# Substitutions in a minibinder against an Rpb5-domain protein

The target is an RNA polymerase subunit H/Rpb5 C-terminal domain-containing protein from a viral metagenome, possibly just one domain of it.

Target sequence: MASYENLSISVEYNSKEIYQITIENILKMLKRRNLIDSVEDEYKKLEKDIGNKLIYSLILNNNTTCGIYFLNIKISTIVVNSPLDDYLSNNTEVNKIIIAKEVTKKVIKQITTEYKNTEFFFEYEMLEDLPNKVYIPEHKILNNAEKEELLSKFTESELSRIIVTDIMSRYYGAKIGDIFRICRPSFTSGKNIFYRKVVNGSLDILF

Starting binder: QSVEALMRANPANMSEEEIEELLAIVRQMLREIREAQKGDGDDDDVVFTREMVPLIILIQRLRLYL

This is the structural model for those sequences.
Amino acid sequence: MASYENLSISVEYNSKEIYQITIENILKMLKRRNLIDSVEDEYKKLEKDIGNKLIYSLILNNNTTCGIYFLNIKISTIVVNSPLDDYLSNNTEVNKIIIAKEVTKKVIKQITTEYKNTEFFFEYEMLEDLPNKVYIPEHKILNNAEKEELLSKFTESELSRIIVTDIMSRYYGAKIGDIFRICRPSFTSGKNIFYRKVVNGSLDILF
Amino acid sequence: QSVEALMRANPANMSEEEIEELLAIVRQMLREIREAQKGDGDDDDVVFTREMVPLIILIQRLRLYL
Repeated sequence: MASYENLSISVEYNSKEIYQITIENILKMLKRRNLIDSVEDEYKKLEKDIGNKLIYSLILNNNTTCGIYFLNIKISTIVVNSPLDDYLSNNTEVNKIIIAKEVTKKVIKQITTEYKNTEFFFEYEMLEDLPNKVYIPEHKILNNAEKEELLSKFTESELSRIIVTDIMSRYYGAKIGDIFRICRPSFTSGKNIFYRKVVNGSLDILF
Repeated sequence: QSVEALMRANPANMSEEEIEELLAIVRQMLREIREAQKGDGDDDDVVFTREMVPLIILIQRLRLYL
């Protein structure tokens, strides 16, 4: 039997290592969104609490709070006045990131539609520094000038699409109407560039 | 094919046709697991479990190359 390579994805980490890896990768994501200046500095502020808390917070560059909530239990619904519901309902102005292990599609729908300023990731989505993986092509959201230049040459119907719930859309915090520039290696030219417009999409098509 | 063999695929080395074929296989595997866990219940109540994780990651990876 071939070696079991997916063990490195899901099985090999103890609980403290999972928090350490996940928090570091969330901070790398926030830095790529330009919401923090230094992964190392923010990690050091949280370091004493890692593994000892389920809820972490930090201040972003725009002086708003980001909360990271580790949902370590399996839940089928968010019950009114549960600890999760209380946190989500009482922190509406906090930029919340929920990290879940085993939840239902119903819970994901609740998190993403019923609570303001709330993002969701599976724990396994944050166990790697996603944009730095060799199998992930480079993604960049176009600024307004770049978008206007592109749309002067192409109509929106000519662009490929990416749904707002796609992992890369979620990773970069993309909004409907944003355009990604995607660059992947090409055999003949060294790179192949294409564009995708972020469009609405349901959670059901994540699969 | 086993999940382990599928996880070793590098989409950067695959044609679009190969990626589409693999994506269809992985989606079918995931559907079968979800249907087995769903039984007579509602799909919204099916838990995303550790068994499903490698398949979900692989789907996400493959879609980025299409």

However plausible they look, the structures and binding effects described here are computed, not measured.

## 1. Gln60Lys

What Gln60Lys does to predicted binding, relative to the starting design, is reduce it. Gln60, in the binder's third helix, hydrogen-bonds to target Glu125 and rests against Ile167. Lysine might seem a natural partner for that glutamate, but the variant cannot be placed reliably on the target, so its contacts offer no explanation.

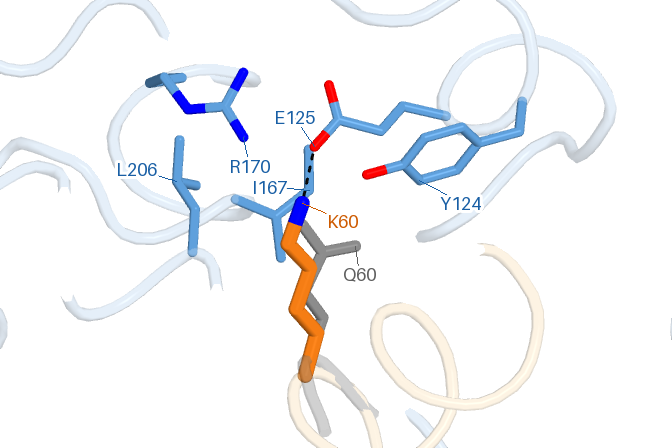
Gln60Lys near target Glu125, Ile167 and Arg170, with the old side chain gray, the new one orange and target residues blue. Dashes in these pictures mark polar contacts in a single prediction; the text follows the consensus of the predictions, so the two can differ.

## 2. Leu64Tyr

Leu64Tyr is likely beneficial for binding, relative to the starting design. Near the end of the third helix, the leucine touches target Ile136, Pro137 and Met168. Tyrosine gives up Ile136, adds His139, Asp166 and Ile167, and hydrogen-bonds to Asp166 and the Met168 backbone. A ring with a polar tip probably suits this partly polar surface, although the binder also shifts, gaining a backbone hydrogen bond from its Val46 to target Lys105. Tyr64 is carried forward.

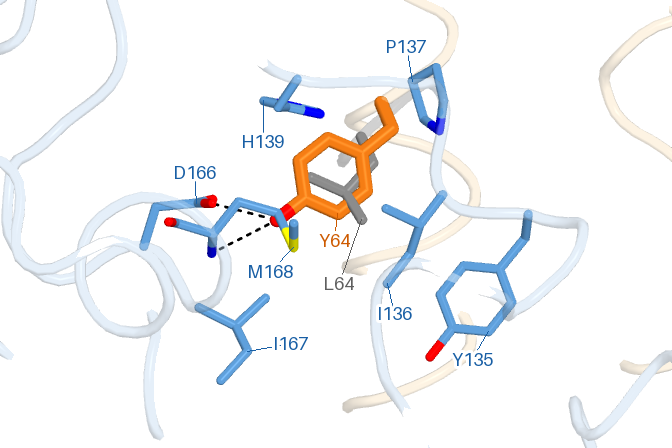
Leu64Tyr among target Pro137, His139, Asp166 and Met168.

## 3. Gln60Arg

The Gln60Arg variant's predicted affinity is lower than that of the best design so far. The binder's glutamine now contacts only target Ile167. Arginine keeps that contact, hydrogen-bonds to Tyr124 and forms a salt bridge with Glu125, but also comes close to target Arg170. Repulsion there may offset the gains, which would fit the result with lysine.

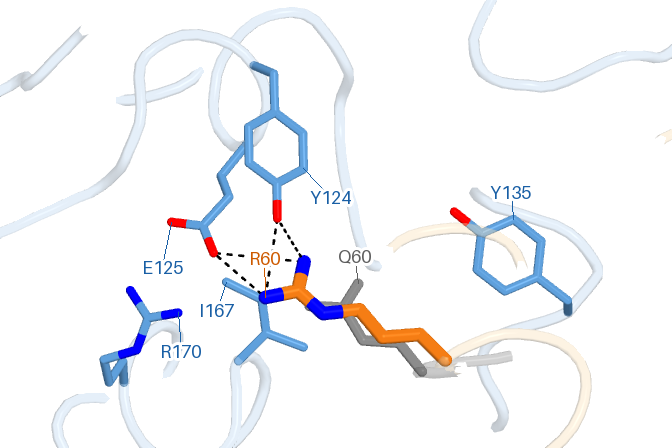
Gln60Arg with target Tyr124, Glu125, Ile167 and Arg170.

## 4. Asp44Glu, Asp45Arg and Gln60Arg

With Asp44Glu, Asp45Arg and Gln60Arg, computed binding comes out much weaker than for the best design so far. In the loop before the binder's third helix, Asp44 makes backbone hydrogen bonds with target Lys105 and Lys106 and a salt bridge with Lys109, while Asp45 grazes Thr104. Adding positive charge near these lysines could compound the cost of Arg60, but no dependable arrangement emerges to show it.

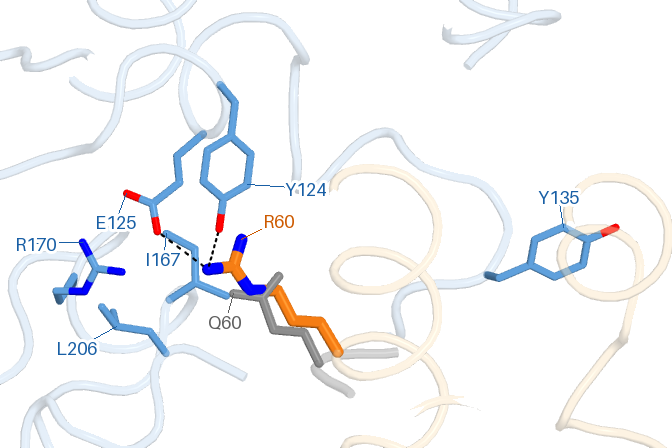
Gln60Arg, one of this variant's substitutions, near target Glu125, Ile167 and Arg170.

## 5. Val46Ile

What Val46Ile does to predicted binding is reduce it sharply from the best design so far. In the same binder loop, Val46 hydrogen-bonds backbone to backbone with target Lys105 and leans on Phe207. Isoleucine is only one carbon larger, yet the complex no longer takes a well-defined shape. The contacts do not explain so large an effect.

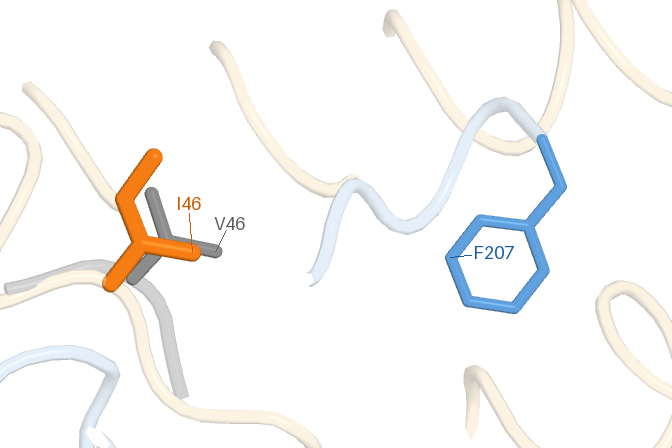
Val46Ile beside target Phe207.

## 6. Met7Phe, Arg63Asn and Leu66Phe

Met7Phe, Arg63Asn and Leu66Phe together are likely very detrimental to binding, relative to the best design so far. Met7, in the binder's first helix, only brushes target Glu5. Arg63 forms a salt bridge with target Asp166 and touches Ile205, and the terminal Leu66 hydrogen-bonds through its backbone to target Arg196. Asparagine cannot supply the salt bridge, but with the variant's placement uncertain, no single substitution can be blamed.

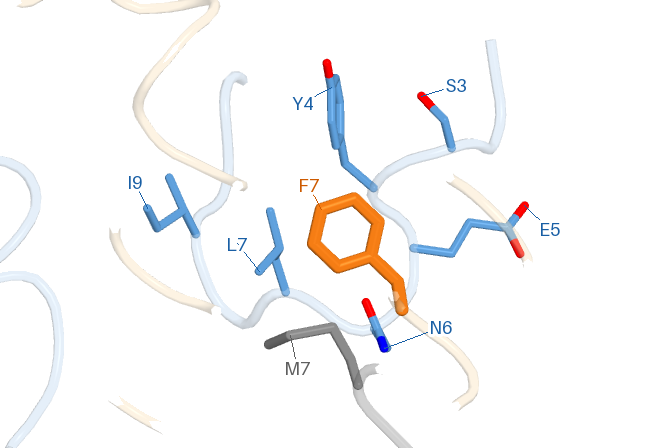
Met7Phe near target Tyr4, Glu5, Asn6 and Leu7.

## 7. Asp45Phe

The Asp45Phe variant's modelled affinity is lower than that of the best design so far. Where the loop aspartate hardly reaches target Thr104, phenylalanine spreads over Lys74 to Ser76 and Glu102 to Thr104. The binder shifts, however, and its Asp43 loses a salt bridge with target Lys105. A ring on this largely polar patch may not repay that disturbance.

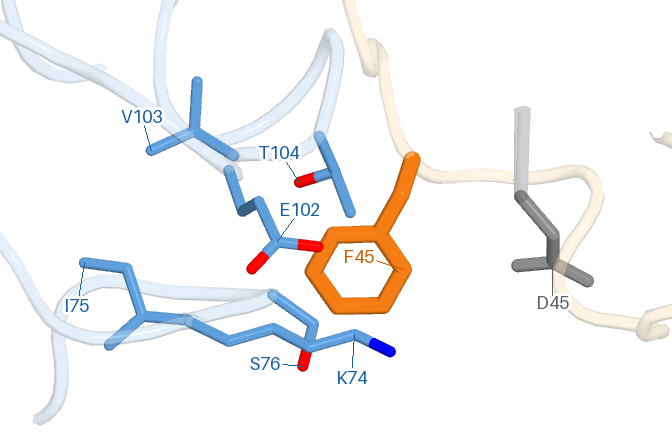
Asp45Phe near target Lys74, Ser76, Glu102 and Thr104, with the old binder laid onto the new pose.

## 8. Ile57Trp

With Ile57Trp, predicted binding comes out weaker than for the best design so far. The isoleucine, in the third helix, sits against target Tyr124. Tryptophan leaves it for Leu130, Lys133, Ile136 and Ile167, and the binder moves, separating its Phe48 from target Tyr124 and its Arg63 from target Asp166. These new neighbors are mostly hydrophobic, so the difficulty is probably the indole's bulk.

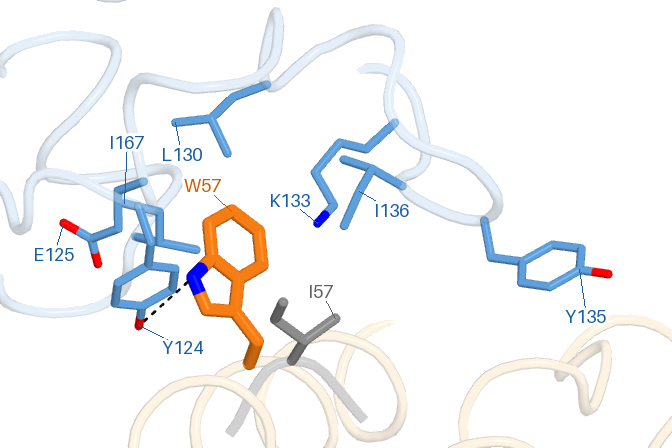
Ile57Trp with target Tyr124, Leu130, Lys133, Ile136 and Ile167.

## 9. Asp44Glu

What Asp44Glu alone does to computed binding, against the best design so far, is reduce it. Glutamate keeps the salt bridge to target Lys109 and the backbone hydrogen bond with Lys106, but loses the one with Lys105. Binder Val46 and Met52 also leave target Phe207. Since the charge is unchanged, the shorter aspartate probably seats the loop better.

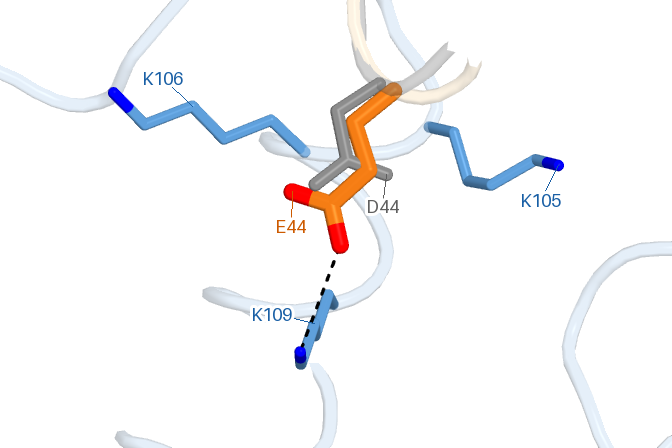
Asp44Glu beside target Lys105, Lys106 and Lys109.

## 10. Arg61Ile

Arg61Ile is likely highly beneficial for binding, relative to the best design so far. The arginine, in the third helix, forms a salt bridge with target Glu5 and lies against Tyr135. Isoleucine gives up the bridge and contacts both Tyr135 and Ile136. A compact hydrophobic side chain plausibly fits this loop better than a long charged one. The binder also resettles, with its Ala12 meeting target Pro185 and its Arg27 reaching target Phe207 and the Leu206 backbone. Ile61 is carried forward.

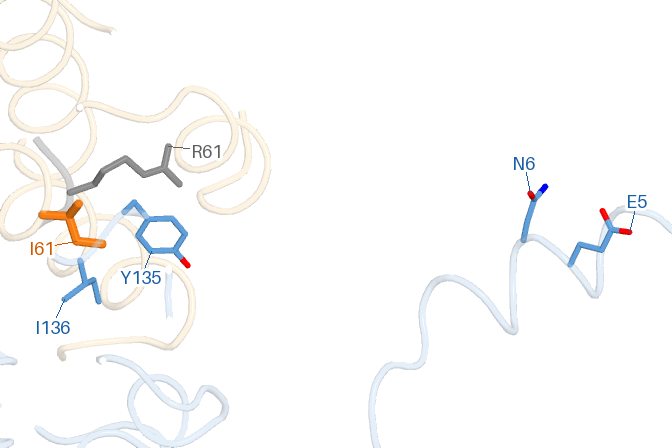
Arg61Ile near target Glu5, Tyr135 and Ile136.

## 11. Arg27Thr, Ile59Leu and Leu66Ile

With Arg27Thr, Ile59Leu and Leu66Ile, predicted affinity is about the same as that of the best design so far. Thr27, in the second helix, keeps target Phe207 but loses the hydrogen bond to the Leu206 backbone. Binder Leu59 adds Phe207 to its Leu206 contact, and binder Ile66 gains a backbone hydrogen bond to target Arg196. Gains and losses may cancel, and none of these substitutions is kept.

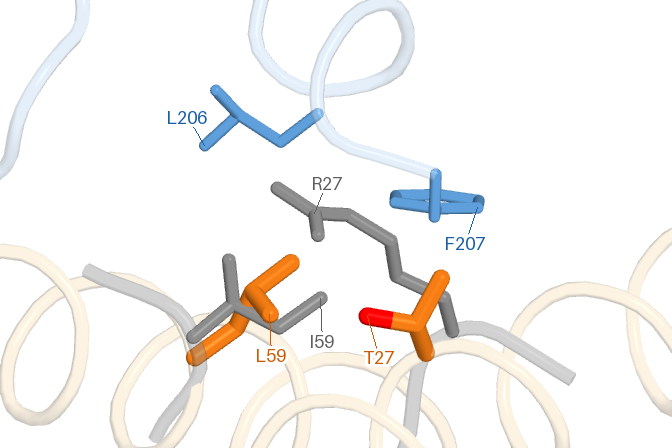
Ile59Leu and Arg27Thr beside target Leu206 and Phe207.

## 12. Asn10Trp, Arg27Tyr and Val47Tyr

With Asn10Trp, Arg27Tyr and Val47Tyr, modelled binding comes out weaker than for the best design so far. Binder Asn10 skims target Val134 and Tyr135, whereas tryptophan finds no lasting partner. Binder Tyr27 keeps target Phe207 without the hydrogen bond to Leu206. Tyr47 turns a marginal loop contact into a broad one with target Lys74 to Ser76, Val103 and Thr104, while binder Asp43 loses its salt bridge to Lys105. This echoes Asp45Phe, though the tyrosine's share cannot be isolated.

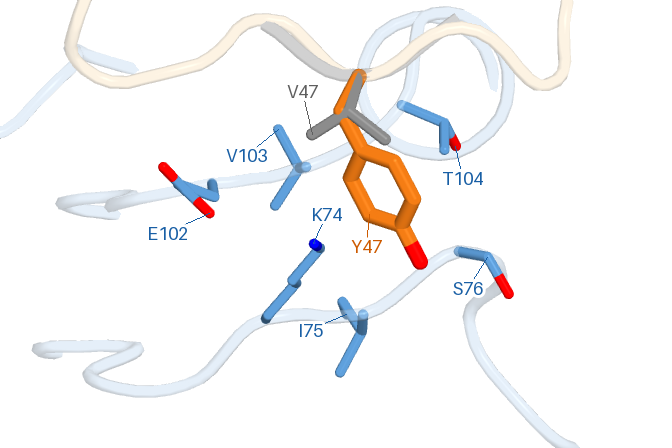
Val47Tyr near target Lys74, Ile75, Ser76, Val103 and Thr104.

## 13. Val46Ile, Pro54Ala and Ile57Phe

What Val46Ile, Pro54Ala and Ile57Phe do to predicted binding is improve it over the best design so far. Binder Ile46 keeps the backbone hydrogen bond with target Lys105. Ala54 touches target Tyr124 as proline does, and may make the third helix more regular. Phe57 leaves target Glu125 and adds Leu130, Tyr135 and Ile167 while, unlike the larger tryptophan, holding on to Tyr124.

That ring is an appealing explanation, but no variant isolates it. Val46Ile fares very poorly alone in an earlier background, so its effect may depend on context. All three are carried forward.

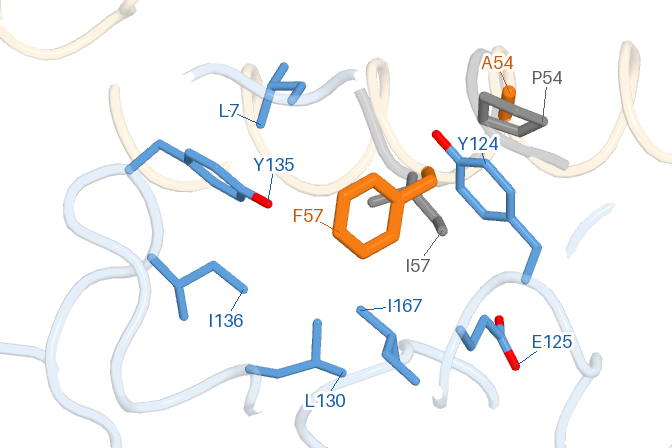
Ile57Phe and Pro54Ala with target Tyr124, Leu130, Tyr135 and Ile167.

## 14. Arg31Met, Asp44Leu and Tyr64Phe

Arg31Met, Asp44Leu and Tyr64Phe are likely very detrimental to binding, relative to the best design so far. In the second helix, Met31 trades a faint contact with target Phe207 for one with Ile205. Binder Leu44 keeps the backbone hydrogen bond with target Lys106 but cannot form the Lys109 salt bridge. Binder Phe64 stays against target Pro137, His139 and Met168 but, lacking a hydroxyl, loses Asp166. Either polar loss, or both, could underlie the drop.

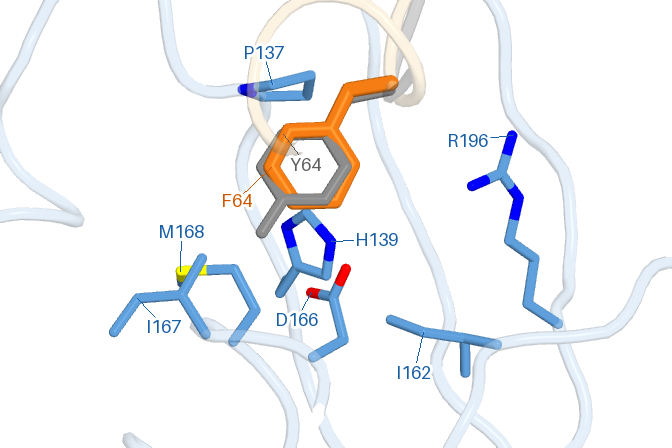
Tyr64Phe among target Pro137, His139, Asp166 and Met168.

## 15. Gln60Arg

In this newer background, the Gln60Arg variant's computed affinity is lower than that of the best design so far. Binder Gln60 now nestles against target Asp166, Ile167 and Leu206 and hydrogen-bonds to the Ile167 backbone. Arginine makes only glancing contacts, and binder Ile56 and Ile59 part from target Leu203 and Leu206, respectively. Taken together, the variants here suggest that a long, positive side chain fits poorly.

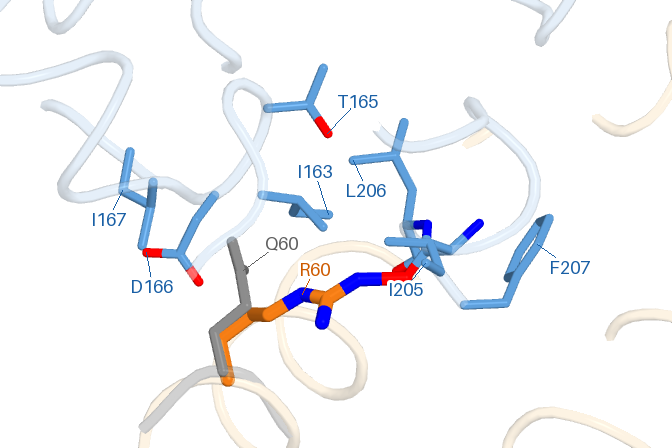
Gln60Arg near target Asp166, Ile167, Leu206 and Phe207.

## 16. Pro11Ala, Arg50Ser and Tyr65Arg

With Pro11Ala, Arg50Ser and Tyr65Arg, predicted binding comes out weaker than for the best design so far. Binder Ala11 almost loses the proline's loop contact with target Tyr135. Ser50, in the third helix, exchanges target Tyr124 for hydrogen bonds to Glu102. Binder Arg65 still touches target Tyr135, but lacks the tyrosine's hydrogen bond to that backbone and its contacts with Pro137 and Arg184. The binder shifts, drawing its Arg27 and Leu30 off target Phe207. A thinner cover over the Tyr135 loop may contribute.

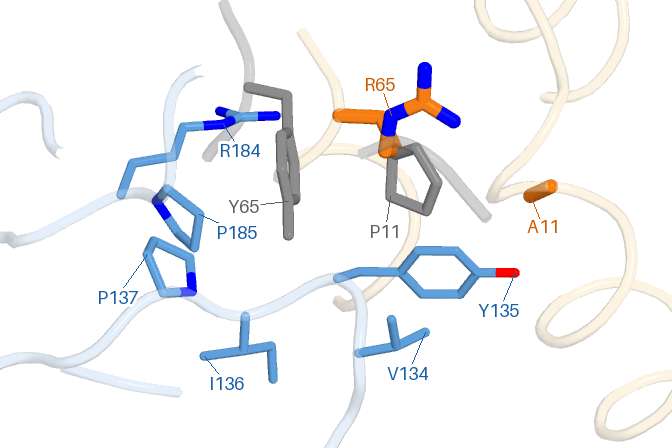
Tyr65Arg and Pro11Ala near target Tyr135, Pro137 and Arg184.

## 17. Met7Tyr, Arg8Tyr and Val53Leu

What Met7Tyr, Arg8Tyr and Val53Leu do to modelled binding, relative to the best design so far, is essentially nothing. In the first helix, Met7 contacts target Leu7 and Ser8 and Arg8 brushes target Asn6, while neither tyrosine holds a contact. Binder Leu53 meets target Phe122 and Tyr124 just as valine does. The first helix's contacts here may count for little, and the substitutions are not kept.

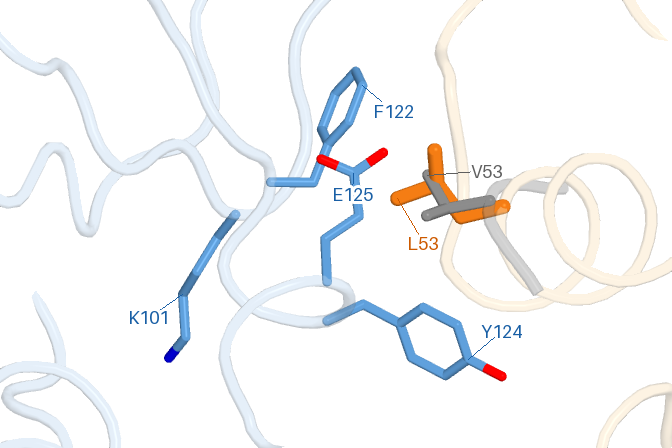
Val53Leu beside target Phe122 and Tyr124.

## The final design

The best design overall is variant 13, which carries Val46Ile, Pro54Ala, Ile57Phe, Arg61Ile and Leu64Tyr. Its interface is modelled with confidence, and it is predicted to bind far better than the starting design.

Final binder: QSVEALMRANPANMSEEEIEELLAIVRQMLREIREAQKGDGDDDDIVFTREMVALIFLIQILRYYL

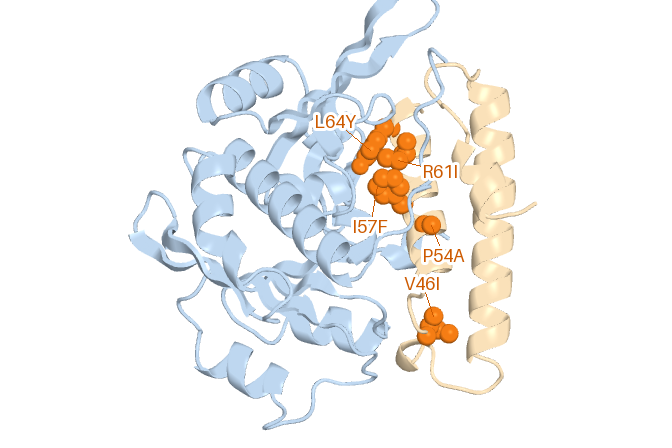
The whole final complex, with the target pale blue, the binder pale orange and the side chains that differ from the start as orange spheres.

## What this target wants from a binder

The predictions favor a largely hydrophobic third helix with well-placed polar groups. The clearest preferences are isoleucine at binder position 61, against target Tyr135 and Ile136, and tyrosine at 64, within hydrogen-bonding reach of target Asp166. Neutral glutamine suits position 60. Phenylalanine at 57 and tyrosine at 65 also appear to fit, though the evidence comes from combined substitutions. Aliphatic side chains at 53, 56 and 59 cover target Phe122, Tyr124, Leu203, Leu206 and Phe207.

In the preceding binder loop, the predictions favor keeping Asp43 and Asp44 opposite target Lys105 and Lys109, along with the backbone hydrogen bonds from positions 44, 46 and 48. They disfavor lysine or arginine at 60, tryptophan at 57, glutamate at 44 and phenylalanine at 45. Bulk that adds contacts while displacing established ones tends to lower predicted binding.